Shaping a minibinder for a Filomicrobium protein tyrosine phosphatase

How can a small helical protein grip a surface that mixes tiny side chains, polar amides and aromatic rings? The site on this Filomicrobium protein tyrosine phosphatase, built from helices and adjoining loops, asks a binder to cover its nonpolar patches while keeping its polar groups satisfied. All structures and effects described here come from a prediction model, and real binding may differ.

Target sequence: MIDERPYNVLFLCTHNSARSVIGECLMNSLGQGAFNAYSAGSAPAGQINPFAIKILKNYGLKTDGLRSKSWDEFTEPGAPEFDFVFTLCDEAAAETCPVWPGNPITEHWGMPDPSRTEGSDGNKLAAFANTYSLLHHHISNFTQLAKQDLDNKSMRRKVSELSEDVRRRNIAGFAESDGR

Starting minibinder: QPAGDTAAVRRLRRRLIRRAERQLRRHPGDEYRQRKYRLLLEILDDGDFTEAELRQIERIMVQ

Here is the predicted structure of the unmutated complex.
């Protein structure tokens, strides 16, 4: 077995306040030291959504130091060289994003923005719980795949296949049109 | 009848509550499941849910 440096992983969504923050925290937790995860946005909200904080704390994940921040921070000298980049919203996937250092494997894991959920605190928390549960599942599968220590070509193919399944599960895991 | 307050919706909500309670009893050492199902019980107690929203919660349980 070859011990190498941790993989650097970047999660992107437009506002960096919900989905991408949850992804960052989950990857840092489930990766057990094999991953350094980060998150950013093209138009950061400047604060983390309180329901994202509540979900993360419910699962015992560290929330200290989380920031809503611009992806510009990751294009400067000294920024991490990324191995993987995951976009979690369609807007981030469609935008002209920076060229990331490290020539990462980039995939789209799009999911609805839970912060747009209307209703009671219970309804909102349910939307964030759904987002968390799906990301937990996807990231668990990804970390198991990445531990196989595959060559770069095999890794690109396997992550692409996994990401197709992620997209199918996201479609199935979110309610279609609001029937209210 | 108000949206989210039919007999079918109330039956589904009760069924999900009982399922979550069973999971907590059957898996006492599984910390992820404990945190998941306690959270889902909190959600089910507070929200005003349509059938579609309860089906979404049900999907969380099978993941």
């Amino acid at each position: 077995m070859i011990d190498e440096r941790p993989y650097n992983v970047l999660f992107l969504c437009t506002h960096n306040s919900a989905r991408s923050v949850i992804g960052e925290c989950l990857m840092n937790s489930l990766g057990q030291g094999a991953f350094n995860a980060y998150s950013a946005g093209s138009a950061p909200a400047g604060q983390i959504n309180p329901f994202a904080i509540k979900i993360l704390k419910n699962y015992g994940l560290k929330t200290d130091g989380l920031r809503s921040k611009s992806w510009d921070e990751f294009t400067e000298p000294g920024a991490p060289e990324f191995d993987f980049v995951f976009t979690l919203c369609d807007e981030a996937a469609a935008e002209t994003c920076p060229v990331w250092p490290g020539n990462p494997i980039t995939e789209h894991w799009g999911m609805p923005d839970p912060s747009r959920t209307e209703g009671s605190d219970g309804n909102k928390l349910a939307a964030f719980a759904n987002t968390y549960s799906l990301l937990h599942h996807h990231i668990s599968n990804f970390t198991q795949l990445a531990k196989q220590d595959l060559d770069n070509k095999s890794m690109r193919r396997k992550v692409s296949e996994l990401s197709e399944d992620v997209r199918r599960r996201n479609i199935a895991g979110f309610a279609e049109s609001d029937g209210r | 009848q108000p949206a989210g307050d039919t007999a079918a919706v109330r039956r589904l909500r009760r069924r999900l509550i009982r399922r979550a309670e069973r999971q907590l009893r059957r898996h006492p050492g599984d910390e992820y499941r404990q945190r998941k199902y306690r959270l889902l019980l909190e959600i089910l107690d507070d929200g005003d849910f349509t059938e579609a929203e309860l089906r979404q919660i049900e999907r969380i349980m099978v993941q």

The binder meets the target through its second and third helices and nearby loops. Each design is compared with the reference, the best design so far, which is initially the starting sequence. Replacements are always in the binder.

Problem: What follows from Arg35 to His in the second helix and Ile60 to Leu in the third?

Solution: The pair is predicted to impair binding severely. His35 keeps arginine's backbone hydrogen bonds with target Asn58 and its packing on Tyr59, and Leu60 still lies against target Ala129 and Asn130. Binder Gln56 and Gln63 lose some packing, but the contacts do not explain so large a drop.

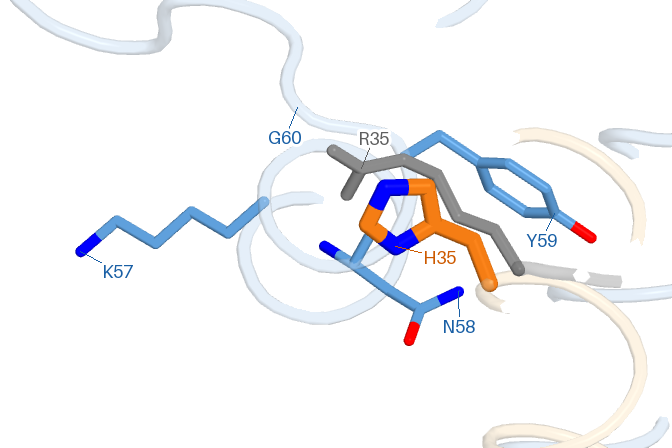
Arg35 to His near target Asn58 and Tyr59, with the old side chain gray, the new one orange and the target's residues blue. These views use one predicted model apiece and draw its polar contacts as dashes; the description keeps to bonds found in a majority of the models.

Problem: How does the binder respond to Ile43 to Glu in the second helix and Gly47 to Ala in the following loop?

Solution: This is predicted to be very damaging, and no reliable binding arrangement emerges. Ile43 rests on target Leu125 and Ala126, where a carboxylate would probably be poorly solvated. Gly47 only grazes the target, though alanine could restrict the loop.

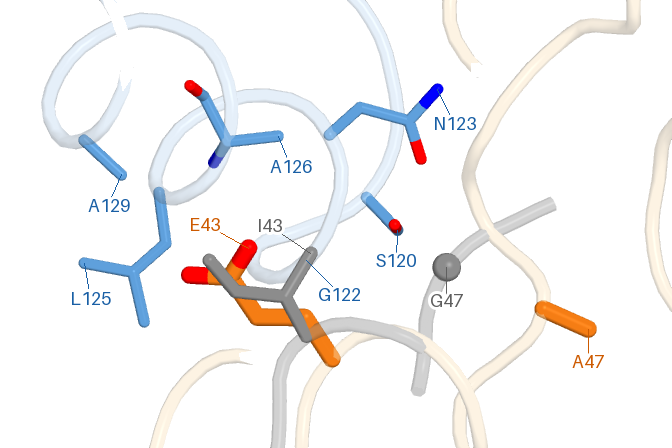
Ile43 to Glu and Gly47 to Ala, overlaid on the reference pose near target Gly122, Leu125 and Ala126.

Problem: What about Ile43 to Trp with Asp46 to Asn, both in the second helix?

Solution: Binding is predicted to be greatly impaired, and the binder cannot be placed with confidence. Tryptophan is nonpolar but may be too bulky for isoleucine's spot on target Leu125. Asparagine also removes the charge that accompanies Asp46's hydrogen bond to the target Gly122 backbone, so either replacement could be responsible.

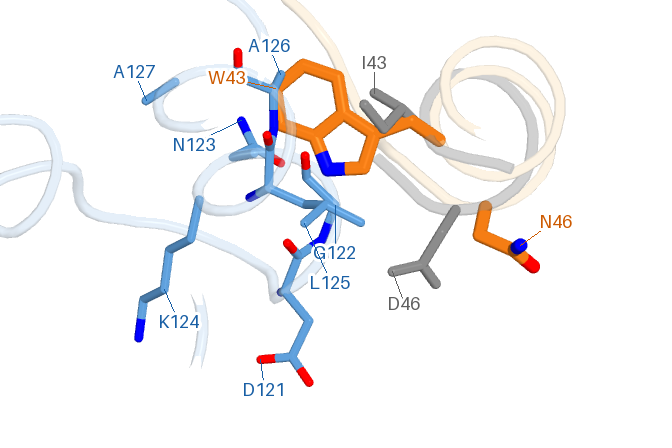
Ile43 to Trp and Asp46 to Asn, overlaid on the reference pose near target Gly122, Leu125 and Ala126.

Problem: What comes of Tyr32 to Val in the second helix and Glu53 to Gln in the third?

Solution: These are predicted to be tolerated, with no clear gain. Valine gives up tyrosine's packing on target Tyr59 and His136. Gln53 trades a salt bridge with target Arg180 for contact with Phe174 and Ala175. The binder shifts, and new packing elsewhere may offset the losses. The starting sequence remains the reference.

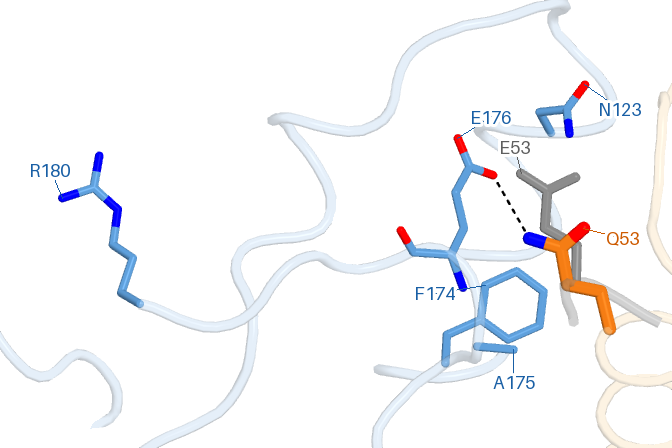
Glu53 to Gln near target Phe174, Ala175 and Arg180.

Problem: How do Gln56 to Asn and Arg59 to Leu, both in the third helix, fare?

Solution: They are predicted to improve binding. The shorter Asn56 leaves target Asn130, while Leu59 exchanges arginine's hydrogen bond to the target Ala172 backbone for packing on Gly173. Binder Tyr32, Glu53 and Ile60 gain contacts, although Glu42 loses its salt bridge to target Lys54. Leucine may suit glycine's exposed backbone better than a flexible charge does, but neither replacement is tested alone. This design becomes the reference.

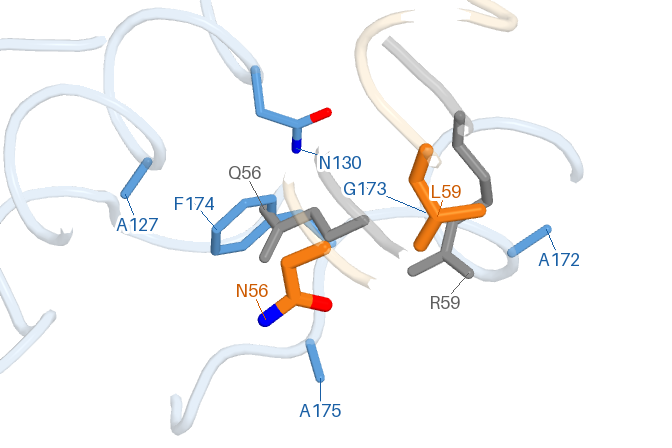
Gln56 to Asn and Arg59 to Leu near target Asn130, Ala172 and Gly173.

Problem: What is the effect of Lys36 to His in the second helix with Asp48 to Glu in the loop?

Solution: A large loss of binding is predicted. His36 hydrogen-bonds to target Tyr59 where lysine packed against it, and Glu48, like the aspartate, has little contact. Binder Phe49, Ile57 and Gln63 lose packing, which the new bond apparently cannot repay.

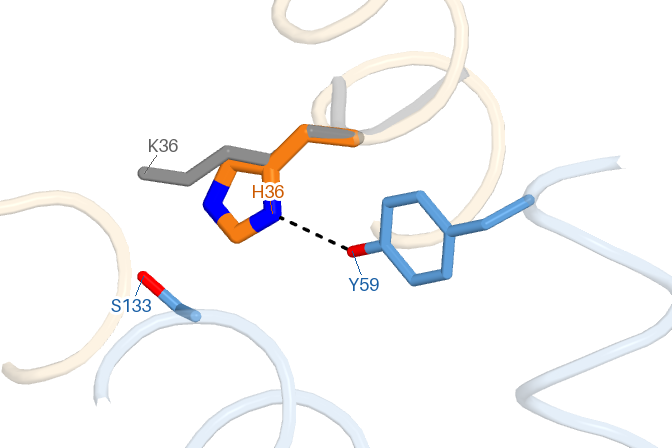
Lys36 to His near target Tyr59 and Ser133.

Problem: What happens with Tyr32 to Phe in the second helix and Ile60 to Val in the third?

Solution: The combination is predicted to be advantageous. Phe32 loses the hydroxyl that bonded to target Ser133, yet packs against that serine and keeps Tyr59, Tyr132 and His136. Val60 covers target Ala126, Ala129 and Asn130 just as isoleucine did. Binder Glu53 now hydrogen-bonds to target Ser120, and binder Asn56 to target Asn123, so the slight trimming may let the helices settle more favorably despite some lost packing. Both replacements enter the reference.

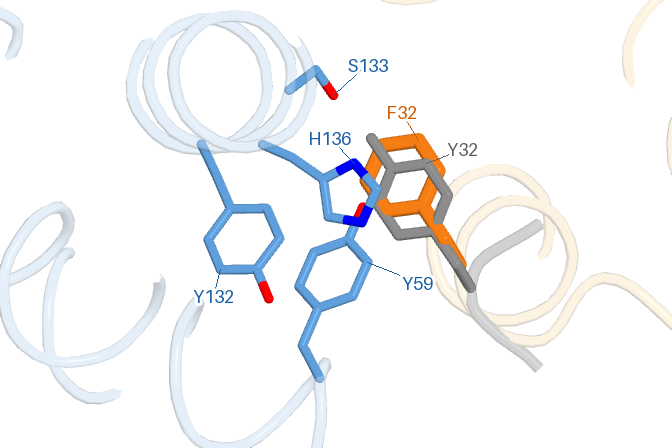
Tyr32 to Phe among target Tyr59, Tyr132, Ser133 and His136.

Problem: Where do Phe32 to Ile and Glu53 to Thr, one on each contacting helix, lead?

Solution: They are predicted to impair binding sharply. Neither new side chain holds a steady contact: isoleucine leaves the target's aromatic cluster, and threonine loses the bonds to target Ser120. The binder moves, and its Arg35 and Lys36 come off target Tyr59. Valine and glutamine were tolerated at these positions earlier, so the cost may depend on the interface that has since formed.

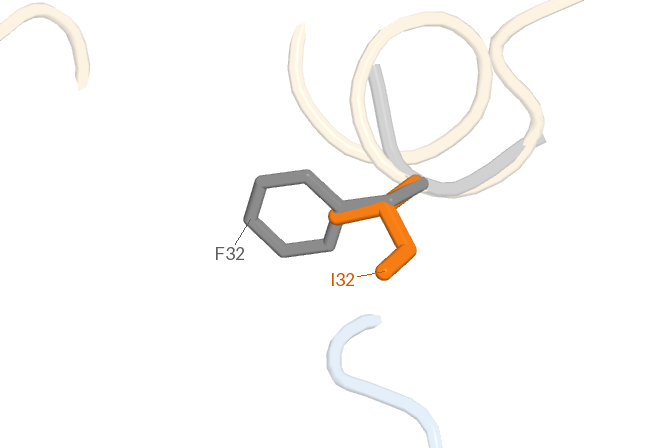
Phe32 to Ile, with the old binder overlaid on the new pose and no target residue close enough to draw.

Problem: What do Phe32 to Trp and Ile43 to Leu do to the second helix's fit?

Solution: The design is predicted to be damaging to binding. Trp32 touches the same target residues as phenylalanine, while Leu43 moves from target Gly122 and Leu125 to Ala126. Binder Glu53 loses its bond to the target Ser120 side chain. Shape seems to matter even when the chemical class is preserved.

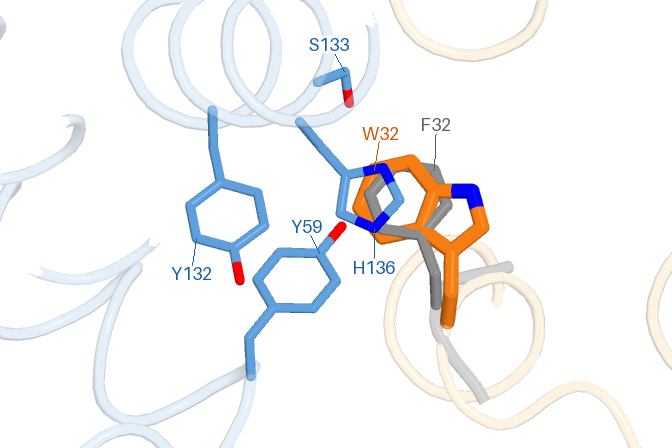
Phe32 to Trp among target Tyr59, Tyr132, Ser133 and His136.

Problem: How does the third helix take Glu53 to Lys and Leu59 to Trp?

Solution: The pair is predicted to be highly damaging. Lysine cannot accept hydrogen bonds as glutamate does from target Ser120, and it finds no lasting partner. Trp59 keeps leucine's contact with target Phe174 but not Ala175. The binder shifts, drawing its Phe32 away from target Tyr132, Ser133 and His136.

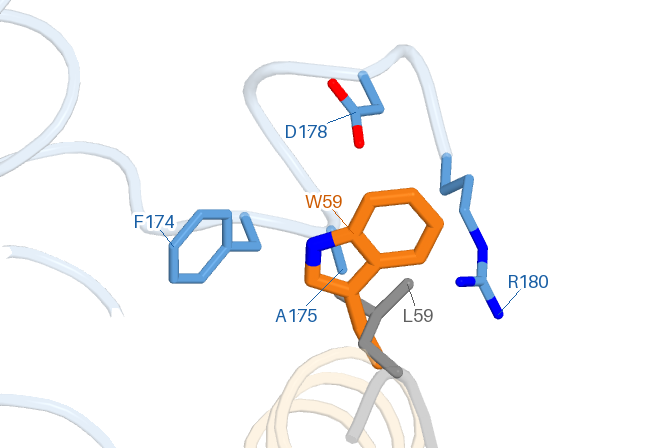
Leu59 to Trp near target Phe174 and Ala175, with the old binder overlaid on the new pose.

Problem: What results from Lys36 to His in the second helix and Glu53 to Asp in the third?

Solution: Binding is predicted to suffer heavily. His36 both packs on and hydrogen-bonds to target Tyr59, but Asp53 loses target Ser120 and only brushes Asn123. Binder Phe32 loses most of its packing as the pose changes. Aspartate may lack the reach, although His36 also appeared in an earlier poor design.

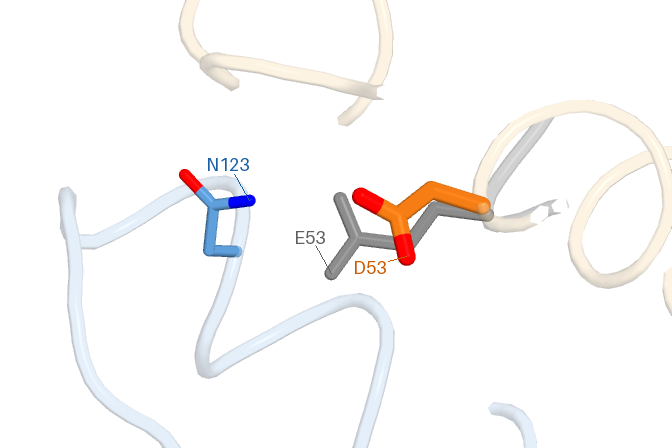
Glu53 to Asp near target Asn123, with the old binder overlaid on the new pose.

Problem: What if Ile43 to Lys in the second helix accompanies Leu59 to Arg in the third?

Solution: This is predicted to impair binding drastically, leaving no trustworthy pose. Charges replace nonpolar side chains that lay on target Gly122 and Leu125 and on Phe174 and Ala175. The starting design carried Arg59 and still docked, which makes Lys43 the likelier cause.

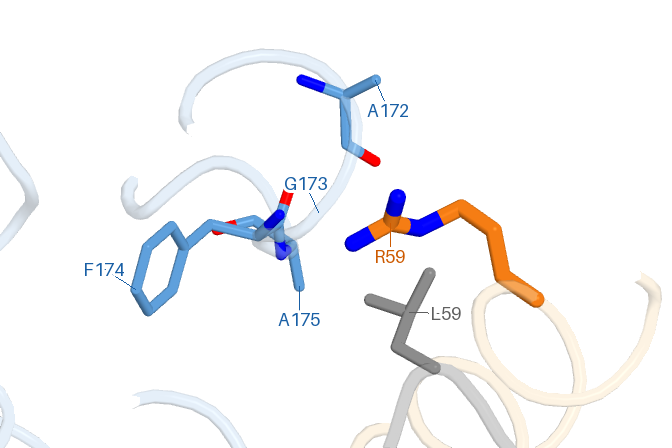
Leu59 to Arg, overlaid on the reference pose near target Gly173, Phe174 and Ala175.

Problem: How do Phe49 to Trp in the loop and Glu53 to Arg in the third helix perform?

Solution: They are predicted to be strongly damaging. Trp49 adds target Ala126 to phenylalanine's contact with Gly122, and Arg53 leaves target Ser120 for a salt bridge with Glu176. These gains come in a shifted pose that strips binder Phe32 of most of its partners, probably a poor exchange.

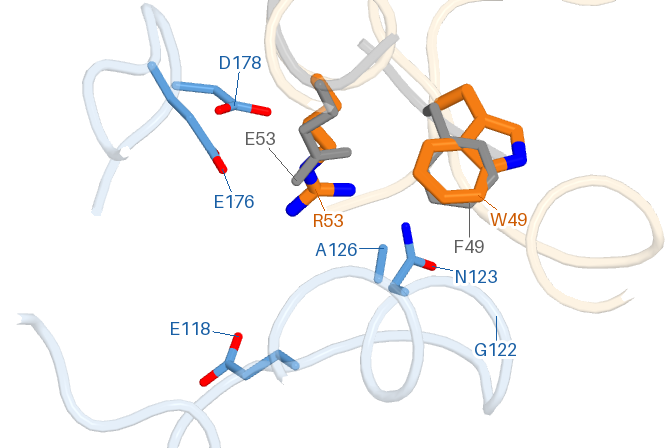
Phe49 to Trp and Glu53 to Arg near target Gly122, Ala126 and Glu176, with the old binder overlaid on the new pose.

Problem: What follows from Phe49 to Leu in the loop and Gln63 to Ile at the C-terminus?

Solution: Both together are predicted to be tolerated. Leu49 slips off target Gly122. Ile63 retains packing on target Ser133 and Leu134 but loses glutamine's hydrogen bonds to Asn130, Arg169 and Gly173. Extra packing by binder Leu39, Ile43 and Val60 may compensate. With no clear gain, the reference stays.

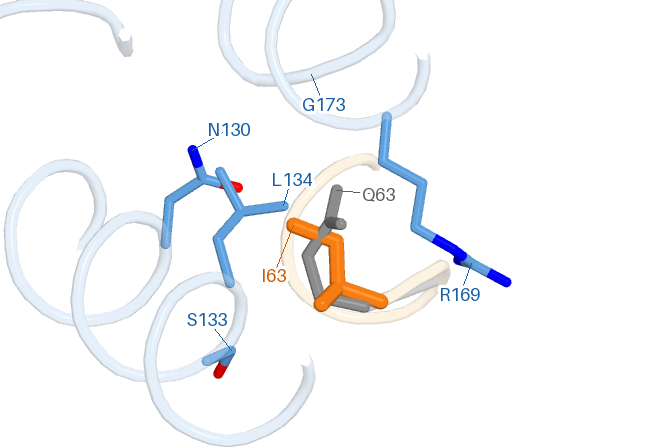
Gln63 to Ile near target Asn130, Ser133, Leu134, Arg169 and Gly173.

Problem: What is the effect of Leu59 to Trp with Val62 to Ser, both in the third helix?

Solution: Binding is predicted to be about unchanged, and neither replacement is kept. Trp59 trades target Ala175 for Gly173, keeps Phe174 and hydrogen-bonds to Asn130, while binder Gln63 loses several contacts. Position 62 hardly engages the target either way. Since tryptophan can fit here, Lys53 was probably the main trouble when paired with it.

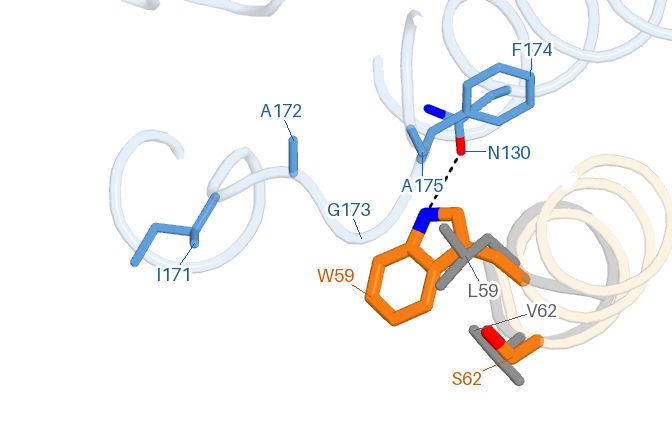
Leu59 to Trp and Val62 to Ser near target Asn130, Gly173 and Phe174.

Problem: What comes of Phe32 to Tyr in the second helix and Ile57 to Arg in the third?

Solution: The design is predicted to impair binding greatly. Tyr32 keeps target Tyr59 and His136 but loses Tyr132 and Ser133, while Arg57, like isoleucine, only skims target Ala126. The binder shifts, and its Glu53 loses the target Ser120 backbone. Earlier references carried Tyr32, so arginine may be disturbing the binder's own packing, though that is not isolated.

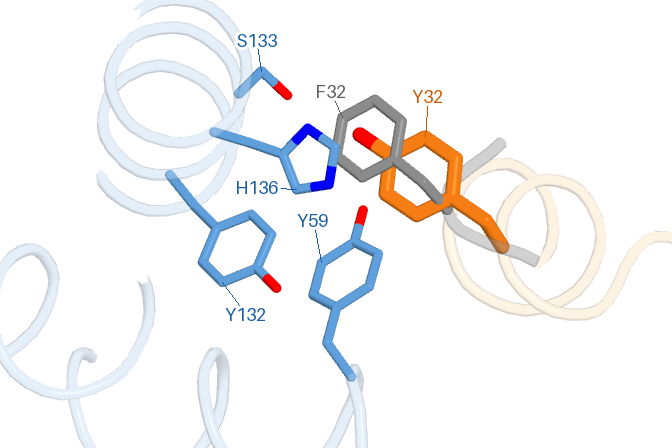
Phe32 to Tyr near target Tyr59, Tyr132, Ser133 and His136.

The best design overall carries Tyr32 to Phe, Gln56 to Asn, Arg59 to Leu and Ile60 to Val. It is predicted to bind far better than the start, with a confidently modelled interface.

Final minibinder: QPAGDTAAVRRLRRRLIRRAERQLRRHPGDEFRQRKYRLLLEILDDGDFTEAELRNIELVMVQ

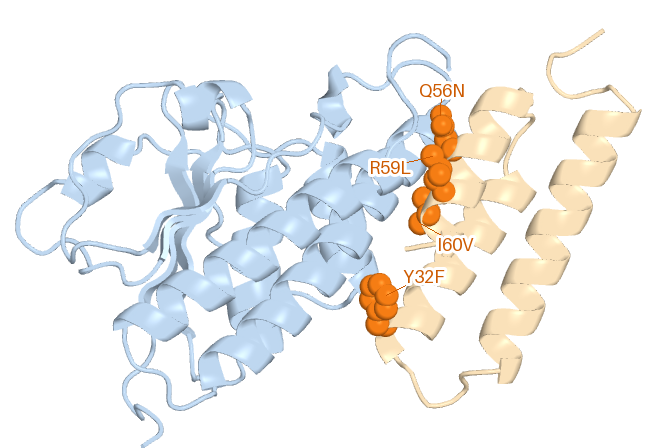
The final complex, with the target pale blue, the binder pale orange and side chains that differ from the start as orange spheres.

Because replacements came in pairs, the preferences of single positions are inferred. On the binder's second helix, the predictions favor phenylalanine at 32 against target Tyr59, Tyr132, Ser133 and His136, supported by binder Arg35 and Lys36 around target Asn58 and Tyr59. They favor isoleucine at 43 over target Gly122 and Leu125. On the third helix, they favor glutamate at 53 reaching target Ser120, asparagine at 56 bonding to target Asn123, a nonpolar side chain at 59 beside target Phe174, and compact valine at 60 over target Ala126 and Ala129. Binder positions 49, 62 and 63 appear more forgiving.

The predictions argue against charge or great bulk at 43, short or positive side chains at 53, histidine at 35 or 36, and arginine at 57. They also disfavor new contacts gained by pulling binder Phe32 away from the target's aromatic cluster.